# Side-chain choices in a minibinder for an Acidaminococcus nucleotidyltransferase domain

A leucine, the first of three in a row, sits where a loop of the target runs into a strand, giving a distinctly oily character to a site that also has charged residues. The target is a nucleotidyltransferase domain-containing protein from Acidaminococcus, and the sequence shown may be one domain of it.

Target sequence: MSIQLSENLLQELTRLGRQFNLDRIILFGSRARGTGTERSDVDIAVTGGDIDGFYWEVKENFPSLLLFDIVDLDAGITPELQQELEKDGVTIYEKAG

Starting minibinder, 63 residues long: MSLVERAVRLVREELGDRVSEERIRAAVESIIRAHEEEGEKPSNNEESARKAARMAIRYLESQ

A model of the two together, with the target as the first chain:
């Protein structure tokens, strides 16, 4: 993948997505657009499964010093964010059928 | 205050006198350096410091 997220972080997010039975994890923001830097936050939107458990696990135990901004799609999002996800979002994890 | 100093203070709050200041600082610096070598540049703020401190505490308690 050509997104600005390391292979290790992708593998860890995938592992957590499976652990908490998420349906999808979508990278958005500057790292999805390719305009991010090493300092940029990691903006992800998630849906399905145990989102609260996933959120807590990432905030407390994720093996990265970067800050994660986690948006719960099931709680509703602004039209502006929905447009951003549709334009620039990159699905990095999706539950297999 | 630097990210290192923020994280060191948080580790001392948790571990108290169980671990020397020198060992705490070494663990914090090593963790931050390792992540920087992997391409991360953490911001100098409380949330980043808590993450570094948590990793340092886990390392120090595993010794």
């Amino acid at each position: 993948m050509s997104i600005q997220l390391s292979e290790n972080l992708l593998q860890e997010l995938t592992r957590l997505g499976r652990q908490f039975n998420l349906d999808r994890i979508i990278l958005f923001g500057s790292r999805a657009r390719g305009t991010g830097t090493e300092r940029s936050d990691v903006d992800i939107a998630v849906t399905g499964g145990d989102i609260d458990g996933f959120y807590w696990e990432v905030k407390e135990n994720f093996p990265s010093l970067l800050l994660f901004d986690i948006v719960d799609l099931d709680a509703g999002i602004t039209p502006e964010l929905q447009q951003e996800l549709e334009k620039d979002g990159v699905t990095i994890y999706e539950k297999a059928g | 205050m630097s990210l290192v100093e923020r994280a060191v203070r948080l580790v001392r709050e948790e571990l108290g006198d169980r671990v020397s200041e020198e060992r705490i600082r070494a663990a914090v610096e090593s963790i931050i350096r390792a992540h920087e070598e992997e391409g991360e540049k953490p911001s100098n703020n409380e949330e980043s410091a808590r993450k570094a401190a948590r990793m340092a505490i886990r390392y120090l308690e595993s010794q």

All structures here are models, and every effect on binding is predicted from them rather than measured. Each round makes a mutation in the current lead, the best design so far, and compares the variant with it.

## Round 1: Ile31 to Phe

Changing Ile31 to Phe, in the binder's second helix, ranks worse than the starting design. A branched aliphatic side chain gives way to a larger aromatic one. Neither design can be placed reliably on the target, so no contact explains the difference.

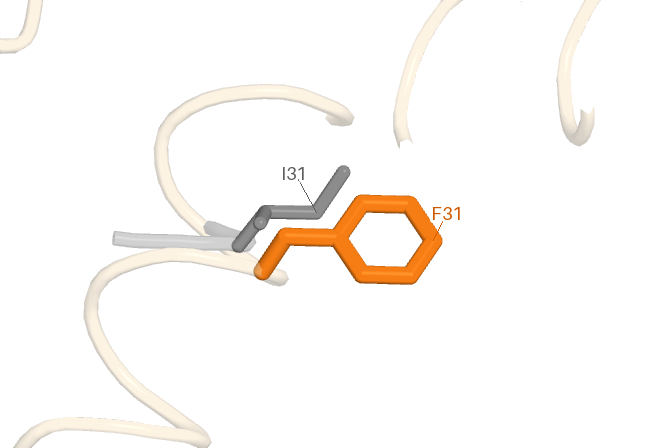
Binder Ile31 to Phe, with the old side chain in gray and the new one in orange; target residues, blue in these close-ups, are too distant to appear here. These views use one predicted model apiece and draw its polar contacts as dashes; some don't hold up in repeat predictions, and the text doesn't count them.

## Round 2: Gly39 to Tyr

With Gly39 to Tyr, in the loop after the binder's second helix, computed binding goes down. Glycine allows backbone turns that other residues find costly, which may matter here, although the binding geometry is uncertain for both designs.

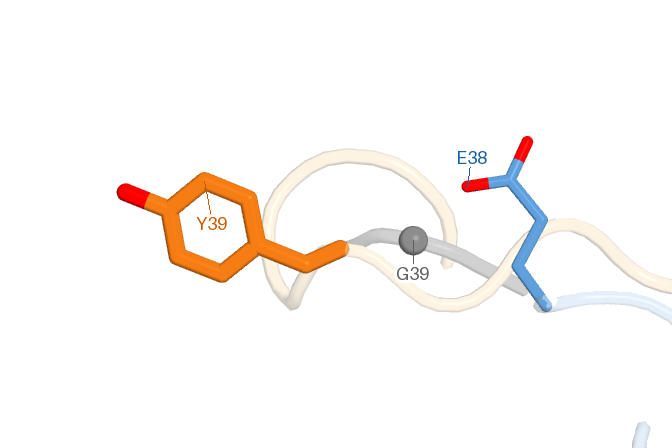
Binder Gly39 to Tyr, beside target Glu38.

## Round 3: Glu40 to Met

The loop variant Glu40 to Met is predicted to bind more weakly than the start. The binder trades a carboxylate for a flexible, nonpolar thioether, but the models are too uncertain to say what either group touches.

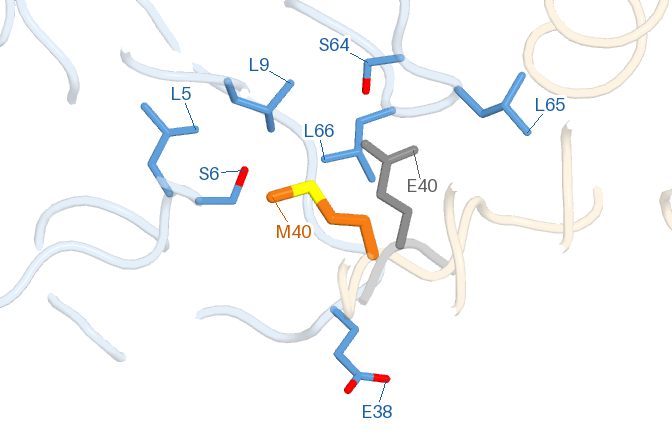
Binder Glu40 to Met, with target residues including Ser64, Leu65 and Leu66.

## Round 4: Glu40 to Phe

At the same binder position, Glu40 to Phe ranks worse. Both a flexible and a rigid hydrophobic residue fall behind glutamate, suggesting that its charge or hydrogen bonding is useful. There is no dependable model of this complex to confirm that.

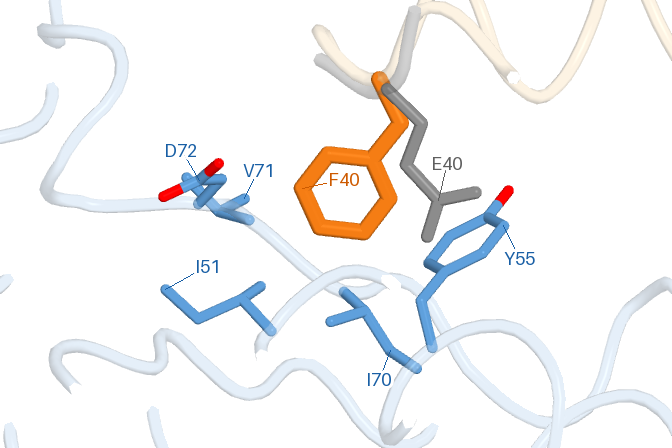
Binder Glu40 to Phe, with the old binder laid onto the new pose near target residues including Ile51, Tyr55 and Ile70.

## Round 5: Ile31 to Ser

Mutating Ile31 to Ser in the binder's second helix lowers computed binding, and the placement remains unresolved. Since a small polar residue and a large aromatic one both trail isoleucine, its size and shape may suit the binder's own fold.

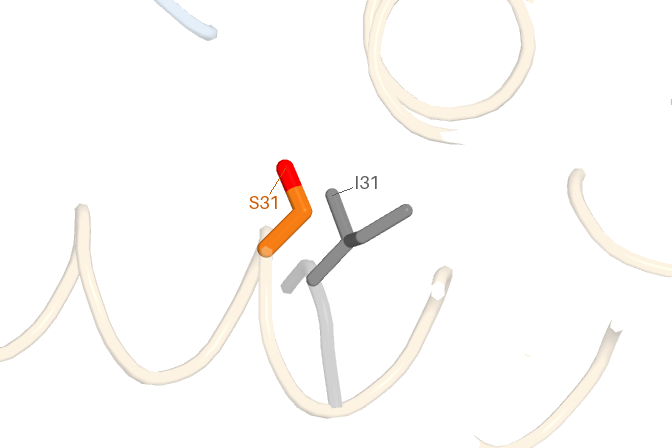
Binder Ile31 to Ser, with no target residue near enough to draw.

## Round 6: His35 to Met

His35 to Met, about a turn further along that helix, ranks worse. Methionine cannot match the hydrogen bonding of an imidazole ring, but without a trustworthy arrangement of the chains the cause stays open.

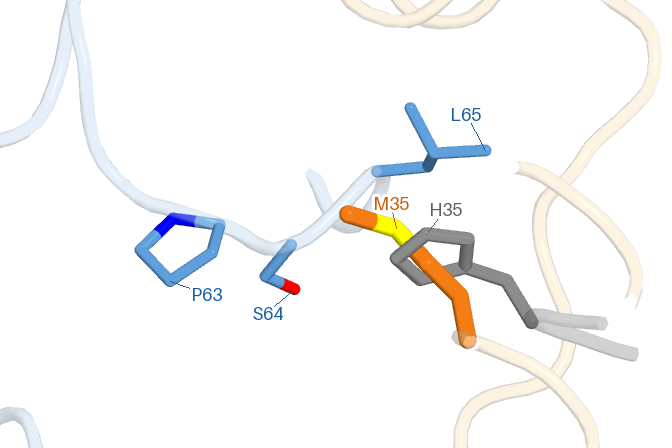
Binder His35 to Met, near target Pro63, Ser64 and Leu65.

## Round 7: Met55 to Lys

In the binder's third helix, Met55 to Lys brings computed binding down. The side chains have similar reach, but lysine ends in a charge that is costly to bury. Whether it is buried here cannot be read from these uncertain models.

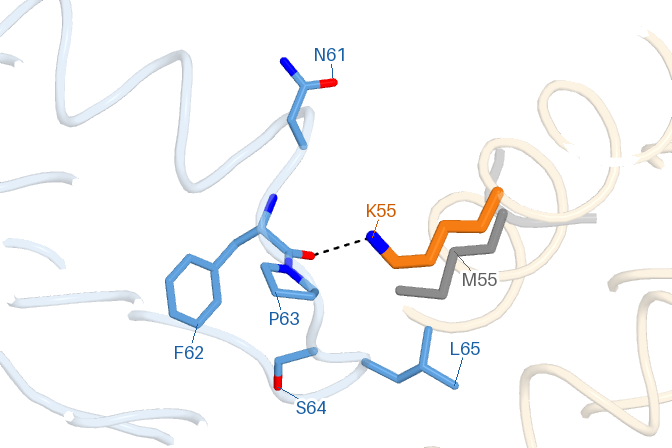
Binder Met55 to Lys, alongside target Asn61 through Leu65.

## Round 8: Lys41 to Gly

The binder carrying Lys41 to Gly is predicted to bind more weakly. Its loop loses a long, charged side chain and gains backbone freedom. It still has no well-defined position on the target, so contacts offer no explanation.

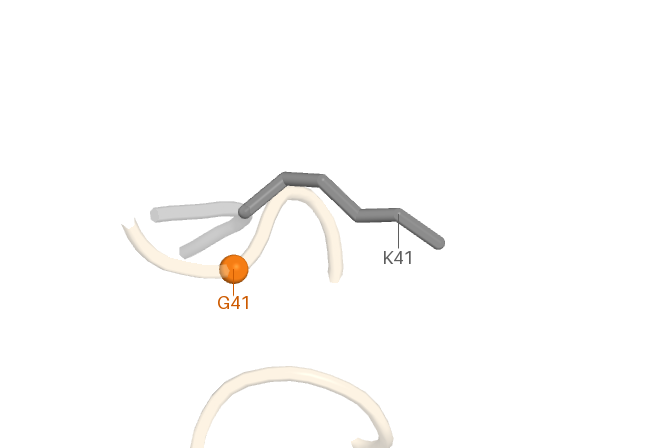
Binder Lys41 to Gly, with the old binder superimposed on the new pose and no target residue within drawing range.

## Round 9: Met55 to Tyr

Met55 to Tyr, in the binder's third helix, ranks worse, and the starting design remains the current lead. A rigid ring may adapt to its surroundings less easily than methionine does, a tentative reading because neither design docks convincingly.

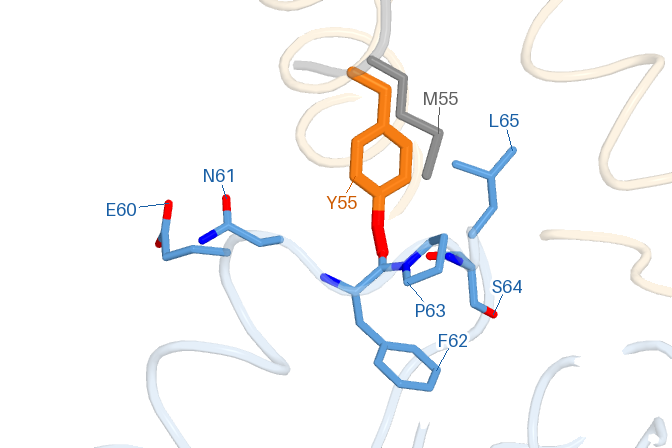
Binder Met55 to Tyr, alongside target Glu60 through Leu65.

## Round 10: Ser43 to Lys

With Ser43 to Lys in the binder's loop, computed binding goes up. The serine design has no reliable placement, whereas this variant does, and its Lys43 forms a salt bridge with target Asp41. Lysine supplies both the reach and the positive charge that serine lacks, and the pairing plausibly helps to fix the binder's orientation. The variant becomes the current lead.

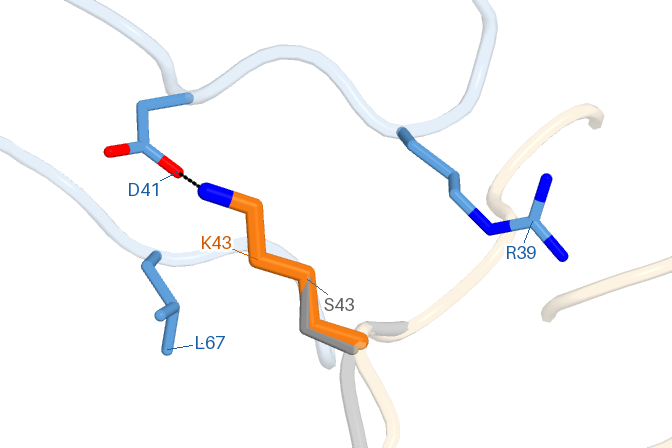
Binder Ser43 to Lys, with target Arg39, Asp41 and Leu67.

## Round 11: Ser48 to Thr

Ser48 to Thr, in the binder's third helix, ranks better. Serine only grazes target Leu65 and Leu67, and threonine does the same, so the contacts do not account for the gain. An extra methyl group may simply be comfortable near those leucines. The current lead now carries Lys43 and Thr48.

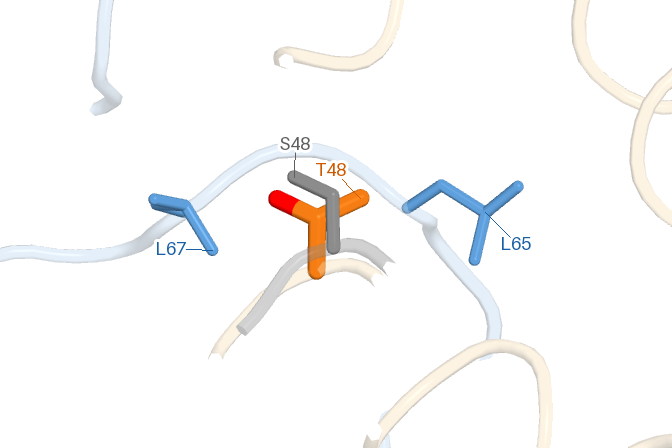
Binder Ser48 to Thr, near target Leu65 and Leu67.

## Round 12: Lys43 to Phe

The loop mutation Lys43 to Phe ranks far worse than the current lead. The binder's salt bridge to target Asp41 disappears, and the new ring rests against target Arg39. Aromatic rings can pair well with arginine, but that appears to be a poor exchange here. With serine also behind lysine, positive charge is probably what this position needs.

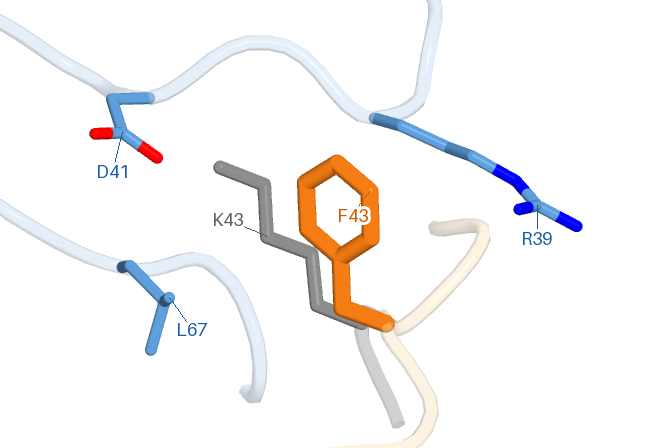
Binder Lys43 to Phe, with target Arg39, Asp41 and Leu67.

## Round 13: Lys51 to Val

Computed binding goes down when the binder's third helix takes Lys51 to Val. Lysine lies against target Leu65 and hydrogen-bonds to the backbone of target Ser64 and Leu66. Valine keeps the leucine contact but has no polar tip with which to make those bonds. Their loss is the likely cost, a reminder that a hydrophobic segment still offers polar partners along its backbone.

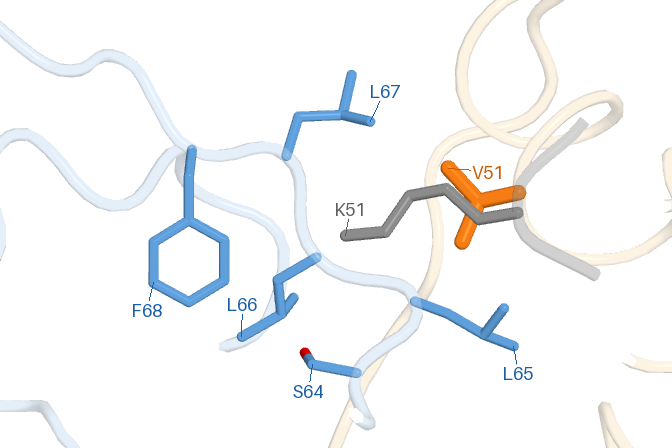
Binder Lys51 to Val, beside target Ser64 through Phe68.

## Round 14: Lys41 to Phe

Lys41 to Phe, in the binder's loop, gives a design predicted to bind more weakly. Both side chains lean on target Glu38 and Arg39, so the contacts show no clear cause. A nonpolar ring may be a poor companion for these charged neighbours.

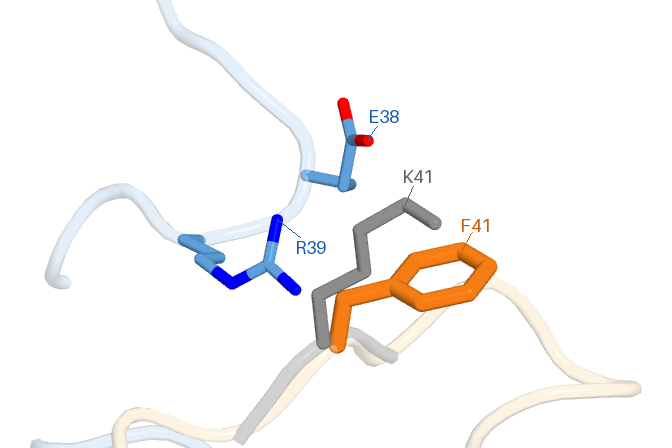
Binder Lys41 to Phe, next to target Glu38 and Arg39.

## Round 15: Glu47 to Tyr

After Glu47 to Tyr, early in the binder's third helix, computed binding goes down sharply. Glutamate sits against target Leu67 in the current lead, while the tyrosine variant can no longer be positioned with confidence. The added bulk, the lost charge or both could be responsible, and this one substitution cannot separate them.

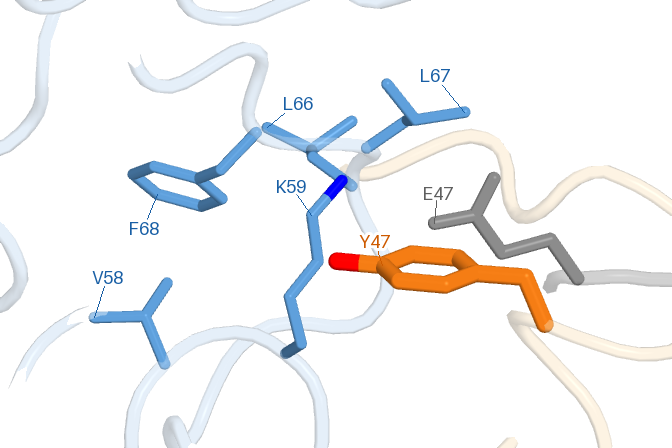
Binder Glu47 to Tyr, with target residues including Lys59, Leu67 and Phe68.

## Round 16: Lys41 to Asp

The loop variant Lys41 to Asp is predicted to bind more tightly. Binder Asp41 keeps the packing against target Glu38 and Arg39 and adds a salt bridge to that arginine. Its backbone also hydrogen-bonds to target Arg39 and to the backbone of target Glu38.

Removing a positive charge near an arginine seems insufficient by itself, since glycine and phenylalanine each do so and rank below lysine. More likely, the short acidic side chain pairs with the arginine and lets the two backbones meet. Asp41 joins Lys43 and Thr48 in the current lead.

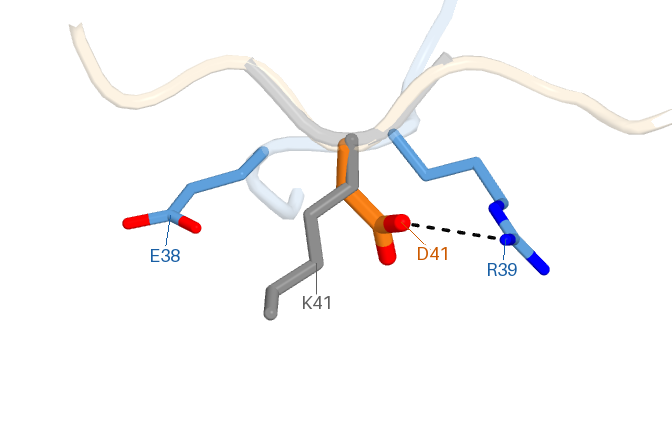
Binder Lys41 to Asp, next to target Glu38 and Arg39.

## Round 17: Glu40 to Val

Glu40 to Val, at the neighbouring position of the binder's loop, ranks far worse. Glutamate hydrogen-bonds to target Ser64 and the backbone of target Leu65, while nestling against target Ser64 and Leu66. Valine retains only the contact with Leu66.

Elsewhere, binder His35 gains a hydrogen bond to the backbone of target Leu65, and binder Thr48 closes in on that leucine, but these do not make up the difference. The carboxylate's hydrogen bonds are probably what matters, which agrees with the methionine and phenylalanine variants of the starting design.

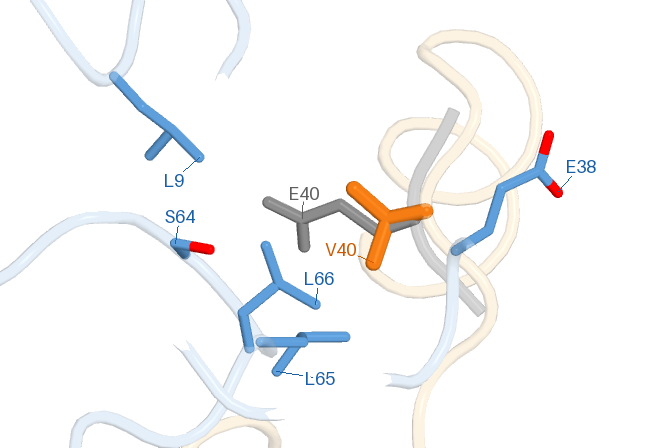
Binder Glu40 to Val, with target Leu9, Glu38, Ser64, Leu65 and Leu66.

## Round 18: Asp41 to Val

Changing binder Asp41 to Val lowers computed binding. Valine still touches target Glu38 and Arg39, but the salt bridge and the backbone hydrogen bonds are gone. The adjacent binder Pro42 also loses its backbone hydrogen bond to target Arg39. Valine has the same backbone atoms as aspartate, so the acidic side chain presumably holds the loop where those atoms can find partners.

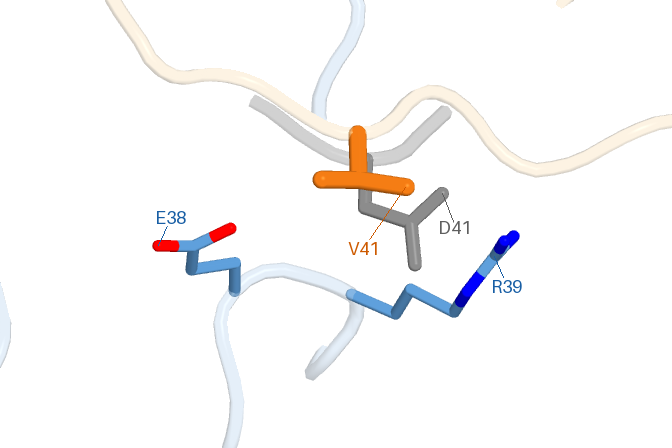
Binder Asp41 to Val, next to target Glu38 and Arg39.

## Round 19: Met55 to Ile

With Met55 to Ile in its third helix, the binder is predicted to bind far more weakly. Methionine lies across target Pro63, Ser64 and Leu65, whereas isoleucine merely brushes Leu65. Both are hydrophobic, but isoleucine branches near the backbone and reaches less far. Taken with the lysine and tyrosine variants, this suggests a need for a side chain that is long, flexible and uncharged.

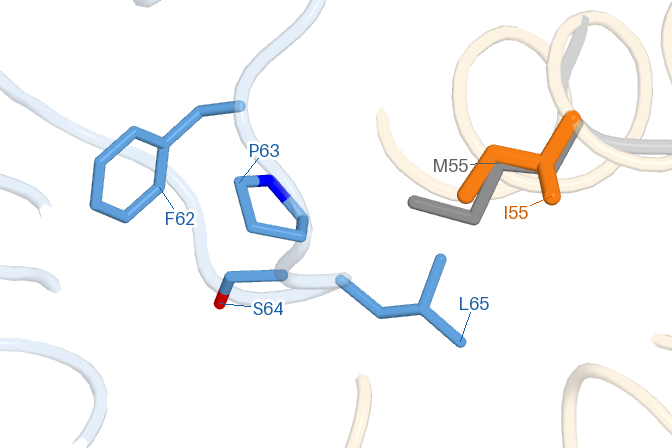
Binder Met55 to Ile, alongside target Phe62 through Leu65.

## The best design and what the target wants

The best design of the series is the lead from round 16, which combines Lys41 to Asp, Ser43 to Lys and Ser48 to Thr. It ranks far better than the start, and its interface is predicted with confidence.

Final sequence: MSLVERAVRLVREELGDRVSEERIRAAVESIIRAHEEEGEDPKNNEETARKAARMAIRYLESQ

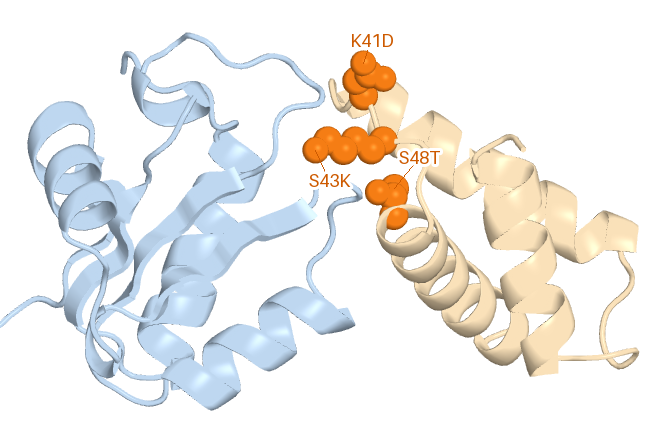
The whole final complex, with the target in pale blue, the binder in pale orange and the side chains that differ from the start as orange spheres.

The predictions favor a binder that surrounds target Leu65, the loop leucine at the heart of the site. Binder Ile32, His35, Pro42, Lys51 and Met55 all pack against it, and position 55 does best with methionine's unbranched, nonpolar reach. They also favor hydrogen bonds to this same target loop, from a carboxylate at binder position 40 and a long amine-bearing side chain at position 51.

Around that centre, the models favor complementary charges: an acid at binder position 41 for target Arg39, and a base at binder position 43 for target Asp41. In the final model, binder Glu47 also forms a salt bridge with target Lys59. Binder Arg54 pairs with target Glu60 and binder Arg58 hydrogen-bonds to target Asn61, though no mutation tests either arginine. Threonine is preferred to serine at binder position 48, for reasons the contacts leave unclear.

The predictions argue against replacing the charged residues at binder positions 40, 41, 43, 47 and 51 with hydrophobic or aromatic ones, and against a branched, aromatic or positively charged residue at position 55. Even at this leucine-rich site, they favor packing that comes with well-placed hydrogen bonds and salt bridges.